Side-chain changes in a minibinder against a bacterial DUF2007 protein

The starting design is a 91-residue, four-helix minibinder that lays its third helix across a bacterial DUF2007 domain-containing protein. All structures and binding outcomes described here are computed predictions, not measurements.

Target sequence: MKKLYSAQDPLMIGHLKNVLENQGIDCVIKNTYLASAVGELPPIECWPELWVVDDAEYSGAEEVLEKALAPLESIKKPWKCAQCGEEVEGQFTECWNCGNSRP

Starting binder sequence: SPIYMIIERLRILAEKQPYFREAALRIVDLMEEKLNLLTELDKKDKSEETQEKLQYHFIKLILLMRYFHRILKKGKMTEKKEEEIIELILN

Computed backbone of the complex, before any changes:
Amino acid sequence: MKKLYSAQDPLMIGHLKNVLENQGIDCVIKNTYLASAVGELPPIECWPELWVVDDAEYSGAEEVLEKALAPLESIKKPWKCAQCGEEVEGQFTECWNCGNSRP
Amino acid sequence: SPIYMIIERLRILAEKQPYFREAALRIVDLMEEKLNLLTELDKKDKSEETQEKLQYHFIKLILLMRYFHRILKKGKMTEKKEEEIIELILN
Repeated sequence: MKKLYSAQDPLMIGHLKNVLENQGIDCVIKNTYLASAVGELPPIECWPELWVVDDAEYSGAEEVLEKALAPLESIKKPWKCAQCGEEVEGQFTECWNCGNSRP
Repeated sequence: SPIYMIIERLRILAEKQPYFREAALRIVDLMEEKLNLLTELDKKDKSEETQEKLQYHFIKLILLMRYFHRILKKGKMTEKKEEEIIELILN
């Protein structure tokens, strides 16, 4: 197995796994909490890793991953709330925590 | 499918909201509906142009789900936030 990608974003990791498997590339997620407990997403401290099972598919998997992540460059970058300091996804105009507007 | 598991976890959190339960559940339903549409198009149309558009919309939905999860954890949602979330799901 070879490590392909890692981020503090279990949702993105799950999406990328689906993209790779739809292309016929076997992959596994390591270091994740997809827990069935009380409606919570995995903690932000969780650092999931996406691994390609067959080393020979690593280069093809990298190309698939690069294309899948390319749209992030066209999405507005996250911003930091001036009032409470929380990070907010770029597509939103208000802080999820305090309601302060994007500068 | 991990992303559908996250839809169900958002639904559990939405069900627990004391003041905006109906609005939260509507948002989860819209997110799932969007995810279903993207998933079906992904199966039916393998052209490079469609696949590029699909990746863009999948990523937008994932970022939106992250934002909504934080709102559900905080337990407060204004009408303005609700409208913005719905607009982003639909567009």

Along helix 3, binder F58, I59 and I62 cover a patch formed by target L11, M12, H15, P71 and L72. Further on, binder R66 and R70 meet acidic side chains, and binder Y67 rests against target V88, F92 and W96. Helices 1 and 4 flank this strip. Each round modifies the parent, meaning the best design so far, and only improvements are carried forward.

Round 1 combines I6->M, L13->E and L88->N. Binder I6 touches target L11 and L41, L88 lies against target Q91 and F92, and L13 has no regular partner. For this variant, predicted affinity declines. No reliable pose emerges; lost hydrophobic packing is plausible, but the three changes cannot be separated.

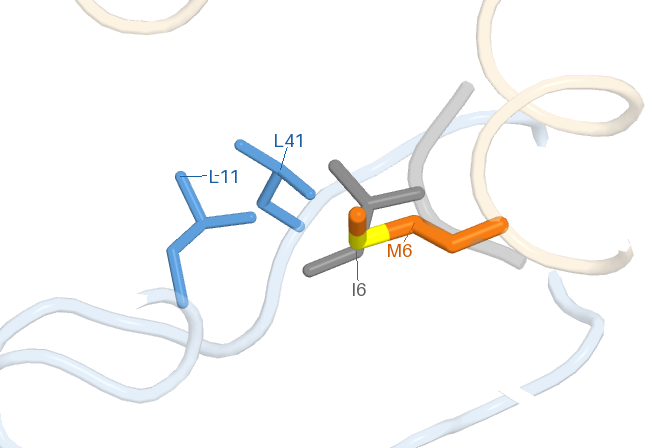
I6->M overlaid on the parent's pose near target L11 and L41, with the old side chain gray, the new one orange and target residues blue. The close-ups each come from a single predicted structure, whose polar contacts are dashed; the text follows the consensus of the predictions, so the two can differ.

Round 2 makes L13->S, K80->N and L88->S. Binder L13 sits outside the interface, K80 forms a salt bridge with target E94, and L88 covers target Q91 and F92. Against the parent, the variant loses on predicted affinity. Its placement is uncertain, though shorter polar side chains may loosen helix 4's hold.

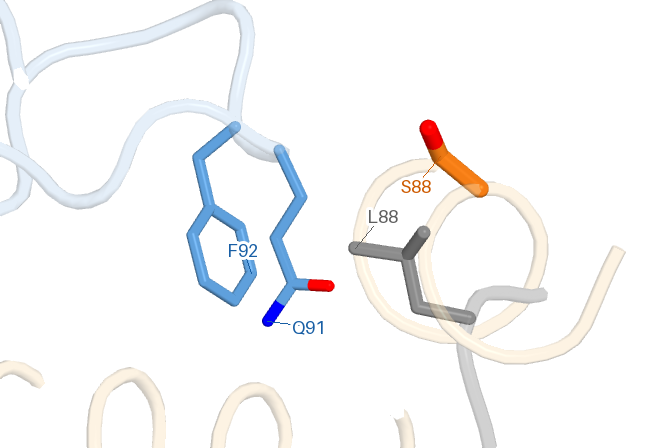
L88->S overlaid on the parent's pose, beside target Q91 and F92.

Round 3 brings R9->K, H69->F and R70->K. Binder R9 hydrogen-bonds to the backbone of target E40, H69 touches target L41, and R70 engages target E87, E89 and W96. Carrying these changes, the binder is expected to attach far less firmly, and it cannot be placed with confidence. Lysine keeps arginine's charge but lacks its flat, hydrogen-bonding guanidinium, which may matter, as may the new phenylalanine.

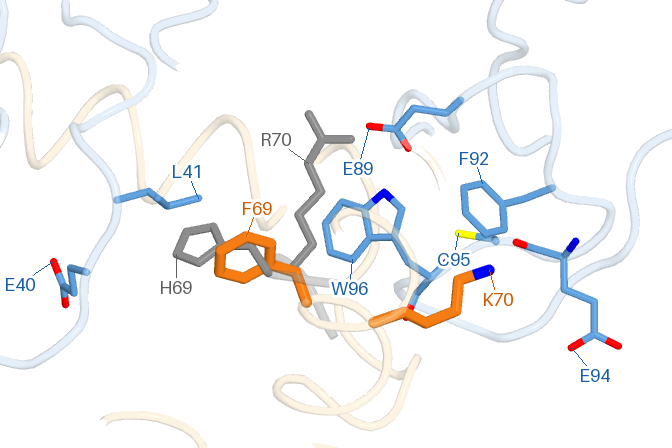
R70->K and H69->F overlaid on the parent's pose, with target L41, E89 and W96 among their neighbours.

Round 4 tries R66->W alone. The arginine forms salt bridges with target D9 and E89 and leans on target L11. Compared with the parent, the prediction is worse. There is no dependable pose, but a bulky neutral ring cannot replace either salt bridge, the likely cost.

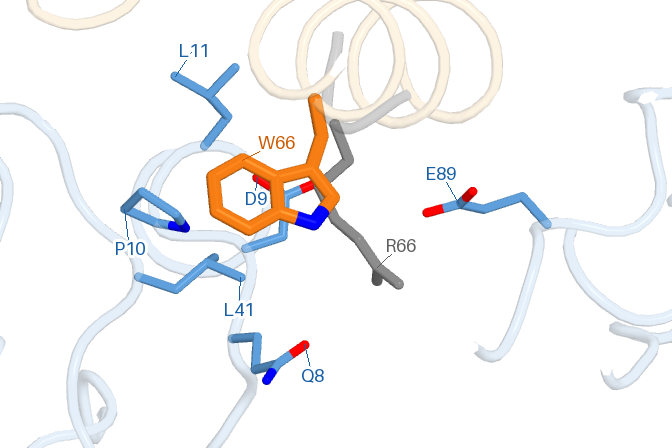
R66->W near target D9, L11 and E89.

Round 5 makes I59->N, where isoleucine nestles among target M12, P71, L72 and I75. The predicted effect on binding is a reduction. The new contacts are uncertain; presumably an amide gives up water and gains little in so greasy a pocket.

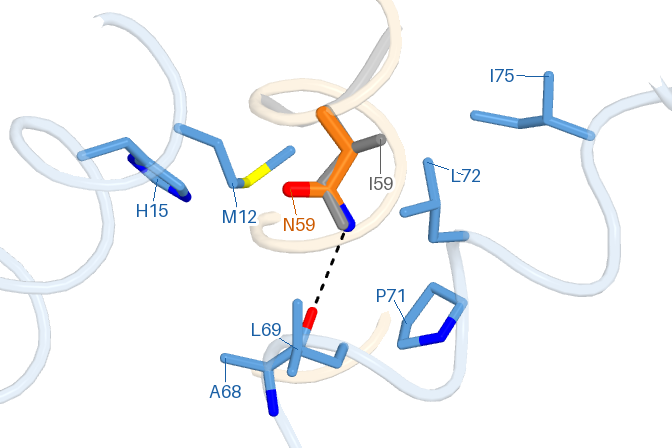
I59->N among target M12, P71, L72 and I75.

Round 6 tries P2->V at the start of helix 1, where proline rests on target G14. Predicted affinity holds steady. Valine only grazes target P10, suggesting that this edge contributes little.

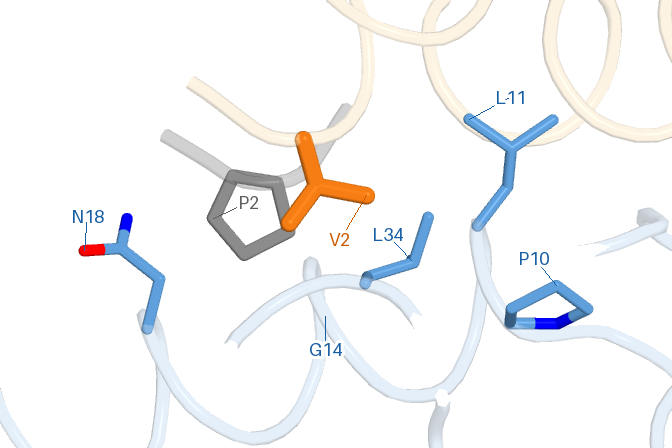
P2->V near target P10 and G14.

Round 7 combines Q55->F, Y67->N and E84->F. Binder Q55 hydrogen-bonds to target H15, Y67 lies against target V88, F92 and W96, and E84 hydrogen-bonds to target T93. Against the parent, the variant loses heavily on predicted affinity, with no trustworthy pose. Removing an aromatic anchor while replacing hydrogen-bonding groups with bulky rings probably disturbs several sites at once.

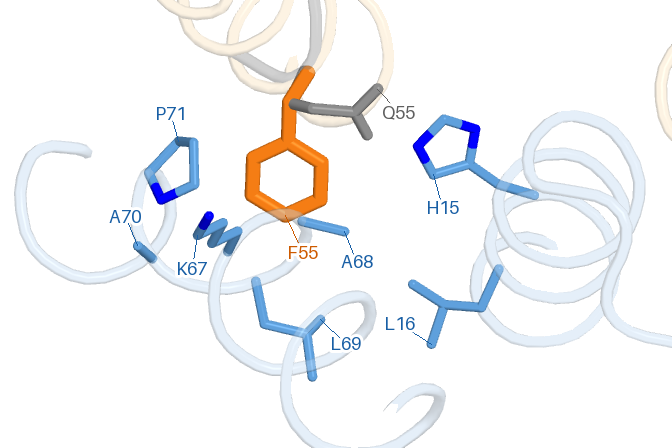
Q55->F overlaid on the parent's pose, near target H15 and A68.

Round 8 makes I6->V, I62->L and R70->K. Both isoleucines touch target L11, I62 also meets target M12 and H15, and R70 pairs with target E89. With these changes, the binder is expected to attach less firmly. Its pose is unresolved. R70->K has now appeared in two losing variants, which suggests a preference for arginine without isolating it.

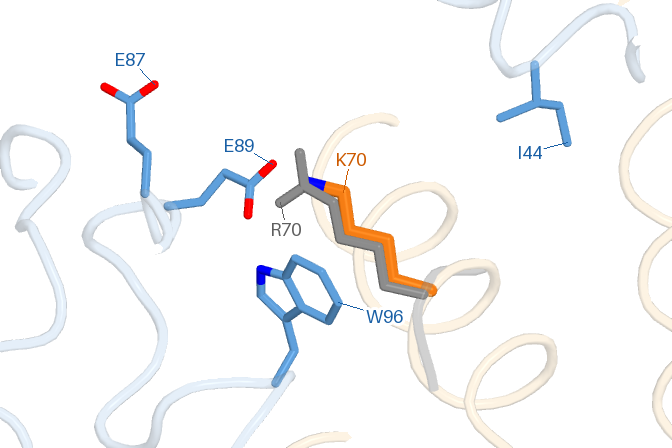
R70->K near target E87, E89 and W96.

Round 9 returns to the proline on target G14 with P2->A. Variant and parent come out about equivalent in predicted binding. Alanine just brushes that glycine, so the proline ring again seems dispensable.

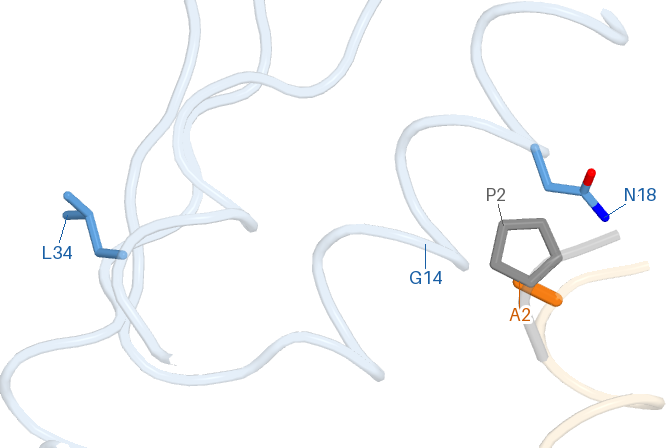
P2->A near target G14, N18 and L34.

Round 10 tries K74->L at the end of helix 3, where lysine lightly touches target W96 and N97. The predicted effect is a large reduction in binding, and no convincing pose remains. Such faint starting contacts do not explain the size of the loss.

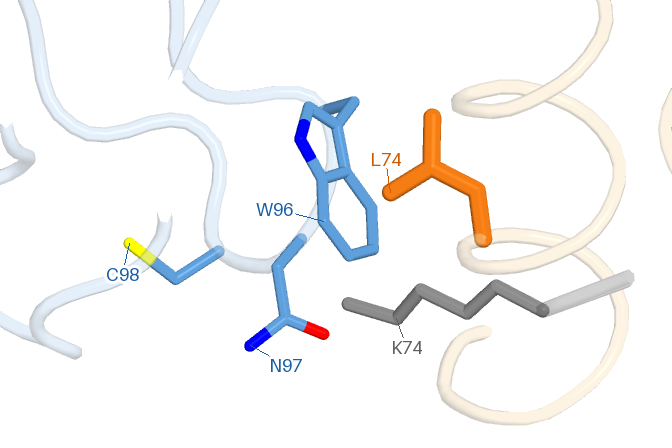
K74->L overlaid on the parent's pose, beside target W96, N97 and C98.

Round 11 combines Q55->V, E84->T and I85->M. Binder Q55 and E84 hydrogen-bond to target H15 and T93 respectively, while I85 grazes target F92. Predicted affinity declines. The geometry is uncertain, but valine's side chain cannot hydrogen-bond, and threonine may lack glutamate's reach.

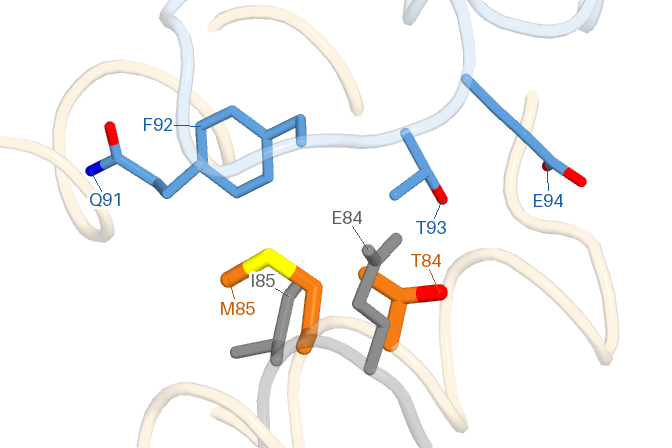
E84->T and I85->M beside target Q91, F92, T93 and E94.

Round 12 makes L64->T in mid helix 3, where leucine lies against target F92. Against the parent, the variant wins on predicted affinity by a wide margin and becomes the new parent. Threonine keeps that contact and adds a hydrogen bond to target Q91. Binder L63, K76 and I85 also gain packing against target Q91, N97 and F92 respectively. The smaller, polar side chain probably lets this target loop settle closer.

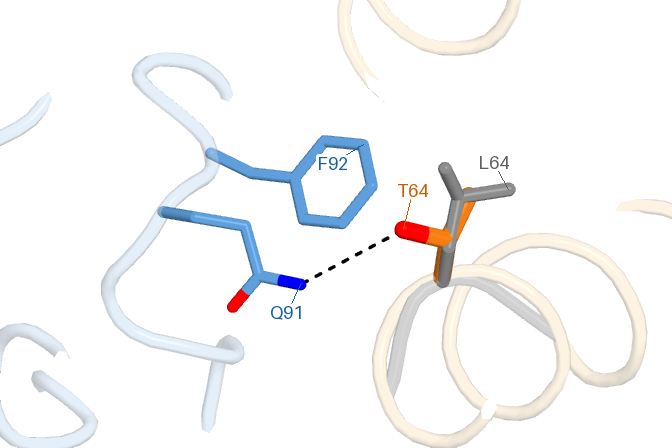
L64->T beside target Q91 and F92.

Round 13 brings Q55->N, K81->Q and L88->N. Binder Q55 contacts target H15 and A68, K81 hydrogen-bonds to the backbone of target W96, and L88 covers target Q91 and F92. Carrying these changes, the binder is expected to attach more firmly, and all three are kept. N55 retains its partners and adds a hydrogen bond to the backbone of target A68. Q81 rests on target E94 and bonds to the backbone of target C95, while N88 preserves the leucine's contacts. Binder K74 gains hydrogen bonds to target N97, although some packing is lost elsewhere. Better polar pairing may explain the gain, but no single change can take the credit.

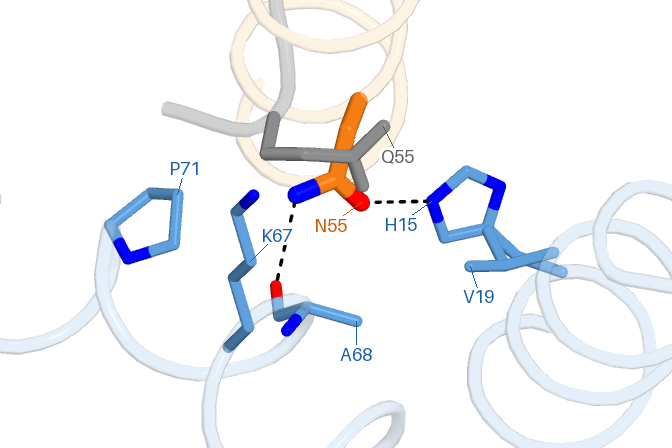
Q55->N near target H15 and A68.

Round 14 tries K74->R, where lysine now hydrogen-bonds to the side chain and backbone of target N97. Set beside the parent, the prediction is about the same. Arginine bonds to the backbones of target W96 and N97, apparently an even trade, and lysine stays.

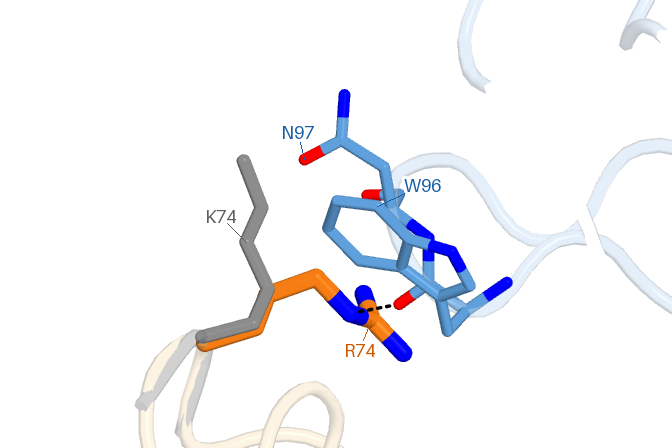
K74->R beside target W96 and N97.

Round 15 makes E52->D early in helix 3, where glutamate forms a salt bridge with target K67. The predicted effect on binding is neutral. Aspartate keeps the bridge, so side-chain length seems to matter little here.

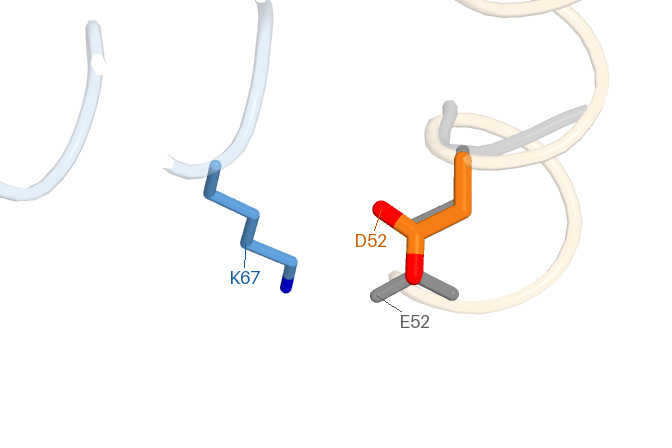
E52->D beside target K67.

Round 16 combines M5->I, F58->Y and I62->N. Binder M5 touches target L41 and P42, F58 lies on target H15, and I62 covers target L11, M12 and H15. For this variant, predicted affinity declines. I5 has no lasting contact, whereas Y58 keeps target H15 and adds target L11. N62 hydrogen-bonds to target D9 but leaves target M12 and H15. The new bond probably cannot repay the hydrophobic packing lost at binder positions 5 and 62.

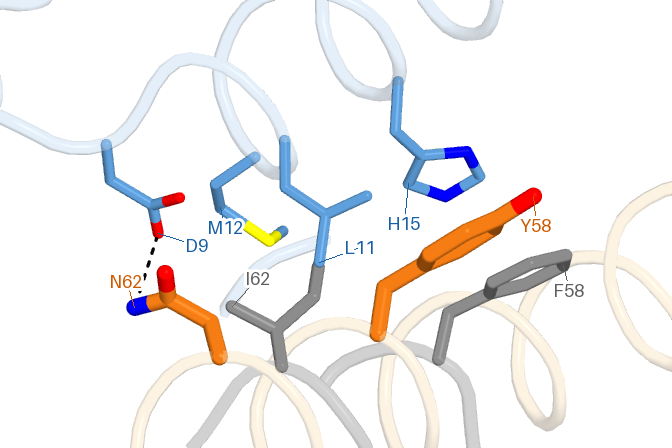
I62->N and F58->Y near target D9, L11, M12 and H15.

Round 17 tries I6->M alone; in this parent, the isoleucine touches target L11 and I44. The variant wins on predicted affinity and becomes the parent. Methionine contacts only target L11, while binder D42 gains hydrogen bonds to target N18 and N22, and binder I3 leaves target L11. A flexible, unbranched side chain may allow better seating, though the local contacts do not explain the gain. Round 1's loss may therefore reflect its other changes or its different parent.

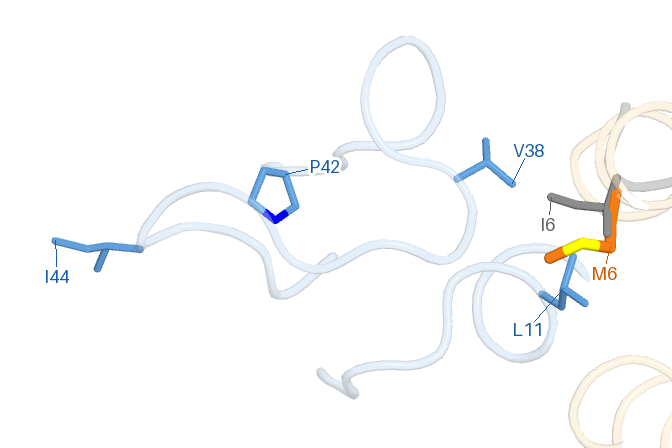
I6->M near target L11, V38, P42 and I44.

Round 18 applies K74->R to this parent, whose lysine hydrogen-bonds to target N97. The binder is expected to attach about as firmly, so lysine remains. Arginine again reaches the backbones of target W96 and N97, while binder D42 and Q51 lose hydrogen bonds around target N18 and N22. Given leucine's earlier result, this position seems to prefer a long, positively charged donor.

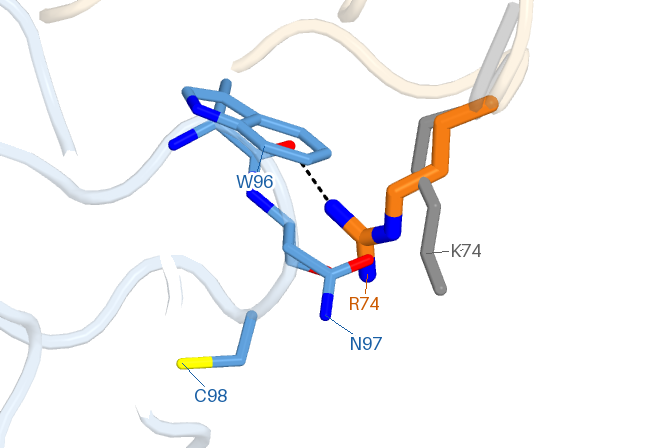
K74->R beside target W96, N97 and C98.

Round 19 makes M31->I in helix 2, where methionine has no consistent contact with the target. Predicted binding is about equivalent to the parent's, and the change is not kept. Isoleucine also stays clear of the target, the likely reason, although binder D42 loses its bond to target N22.

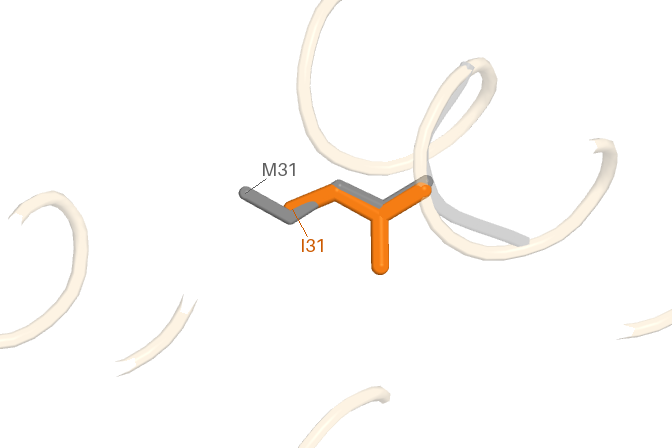
M31->I, with no target residue close enough to be drawn.

The best design overall comes from round 17 and carries I6->M, Q55->N, L64->T, K81->Q and L88->N. Its interface is confidently modelled, and its predicted binding is far better than the start's.

Final binder sequence: SPIYMMIERLRILAEKQPYFREAALRIVDLMEEKLNLLTELDKKDKSEETQEKLNYHFIKLILTMRYFHRILKKGKMTEKQEEEIIENILN

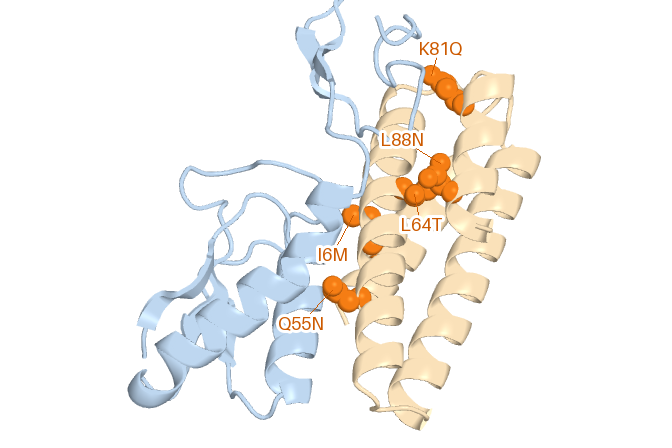
The final complex, with the target pale blue, the binder pale orange and side chains that differ from the start as orange spheres.

The predictions favor an interface carried by helix 3. That means hydrophobic side chains at binder positions 59 and 62 around target M12, arginines at binder 66 and 70 facing target D9 and E89, and an aromatic at binder 67 against target F92 and W96. Of these, only positions 59 and 66 were tested alone. The clearest gain comes from a small, polar threonine at binder 64, and methionine at 6 also helps.

Around that core, the predictions favor polar side chains that reach the target's backbone: binder N55 and Q81, introduced together with N88, and probably E84. Lysine or arginine suits position 74, while positions 2, 31 and 52 tolerate the changes tried. They argue against leucine at 74, tryptophan at 66, and asparagine at 59 or, less certainly, at 62 and 67.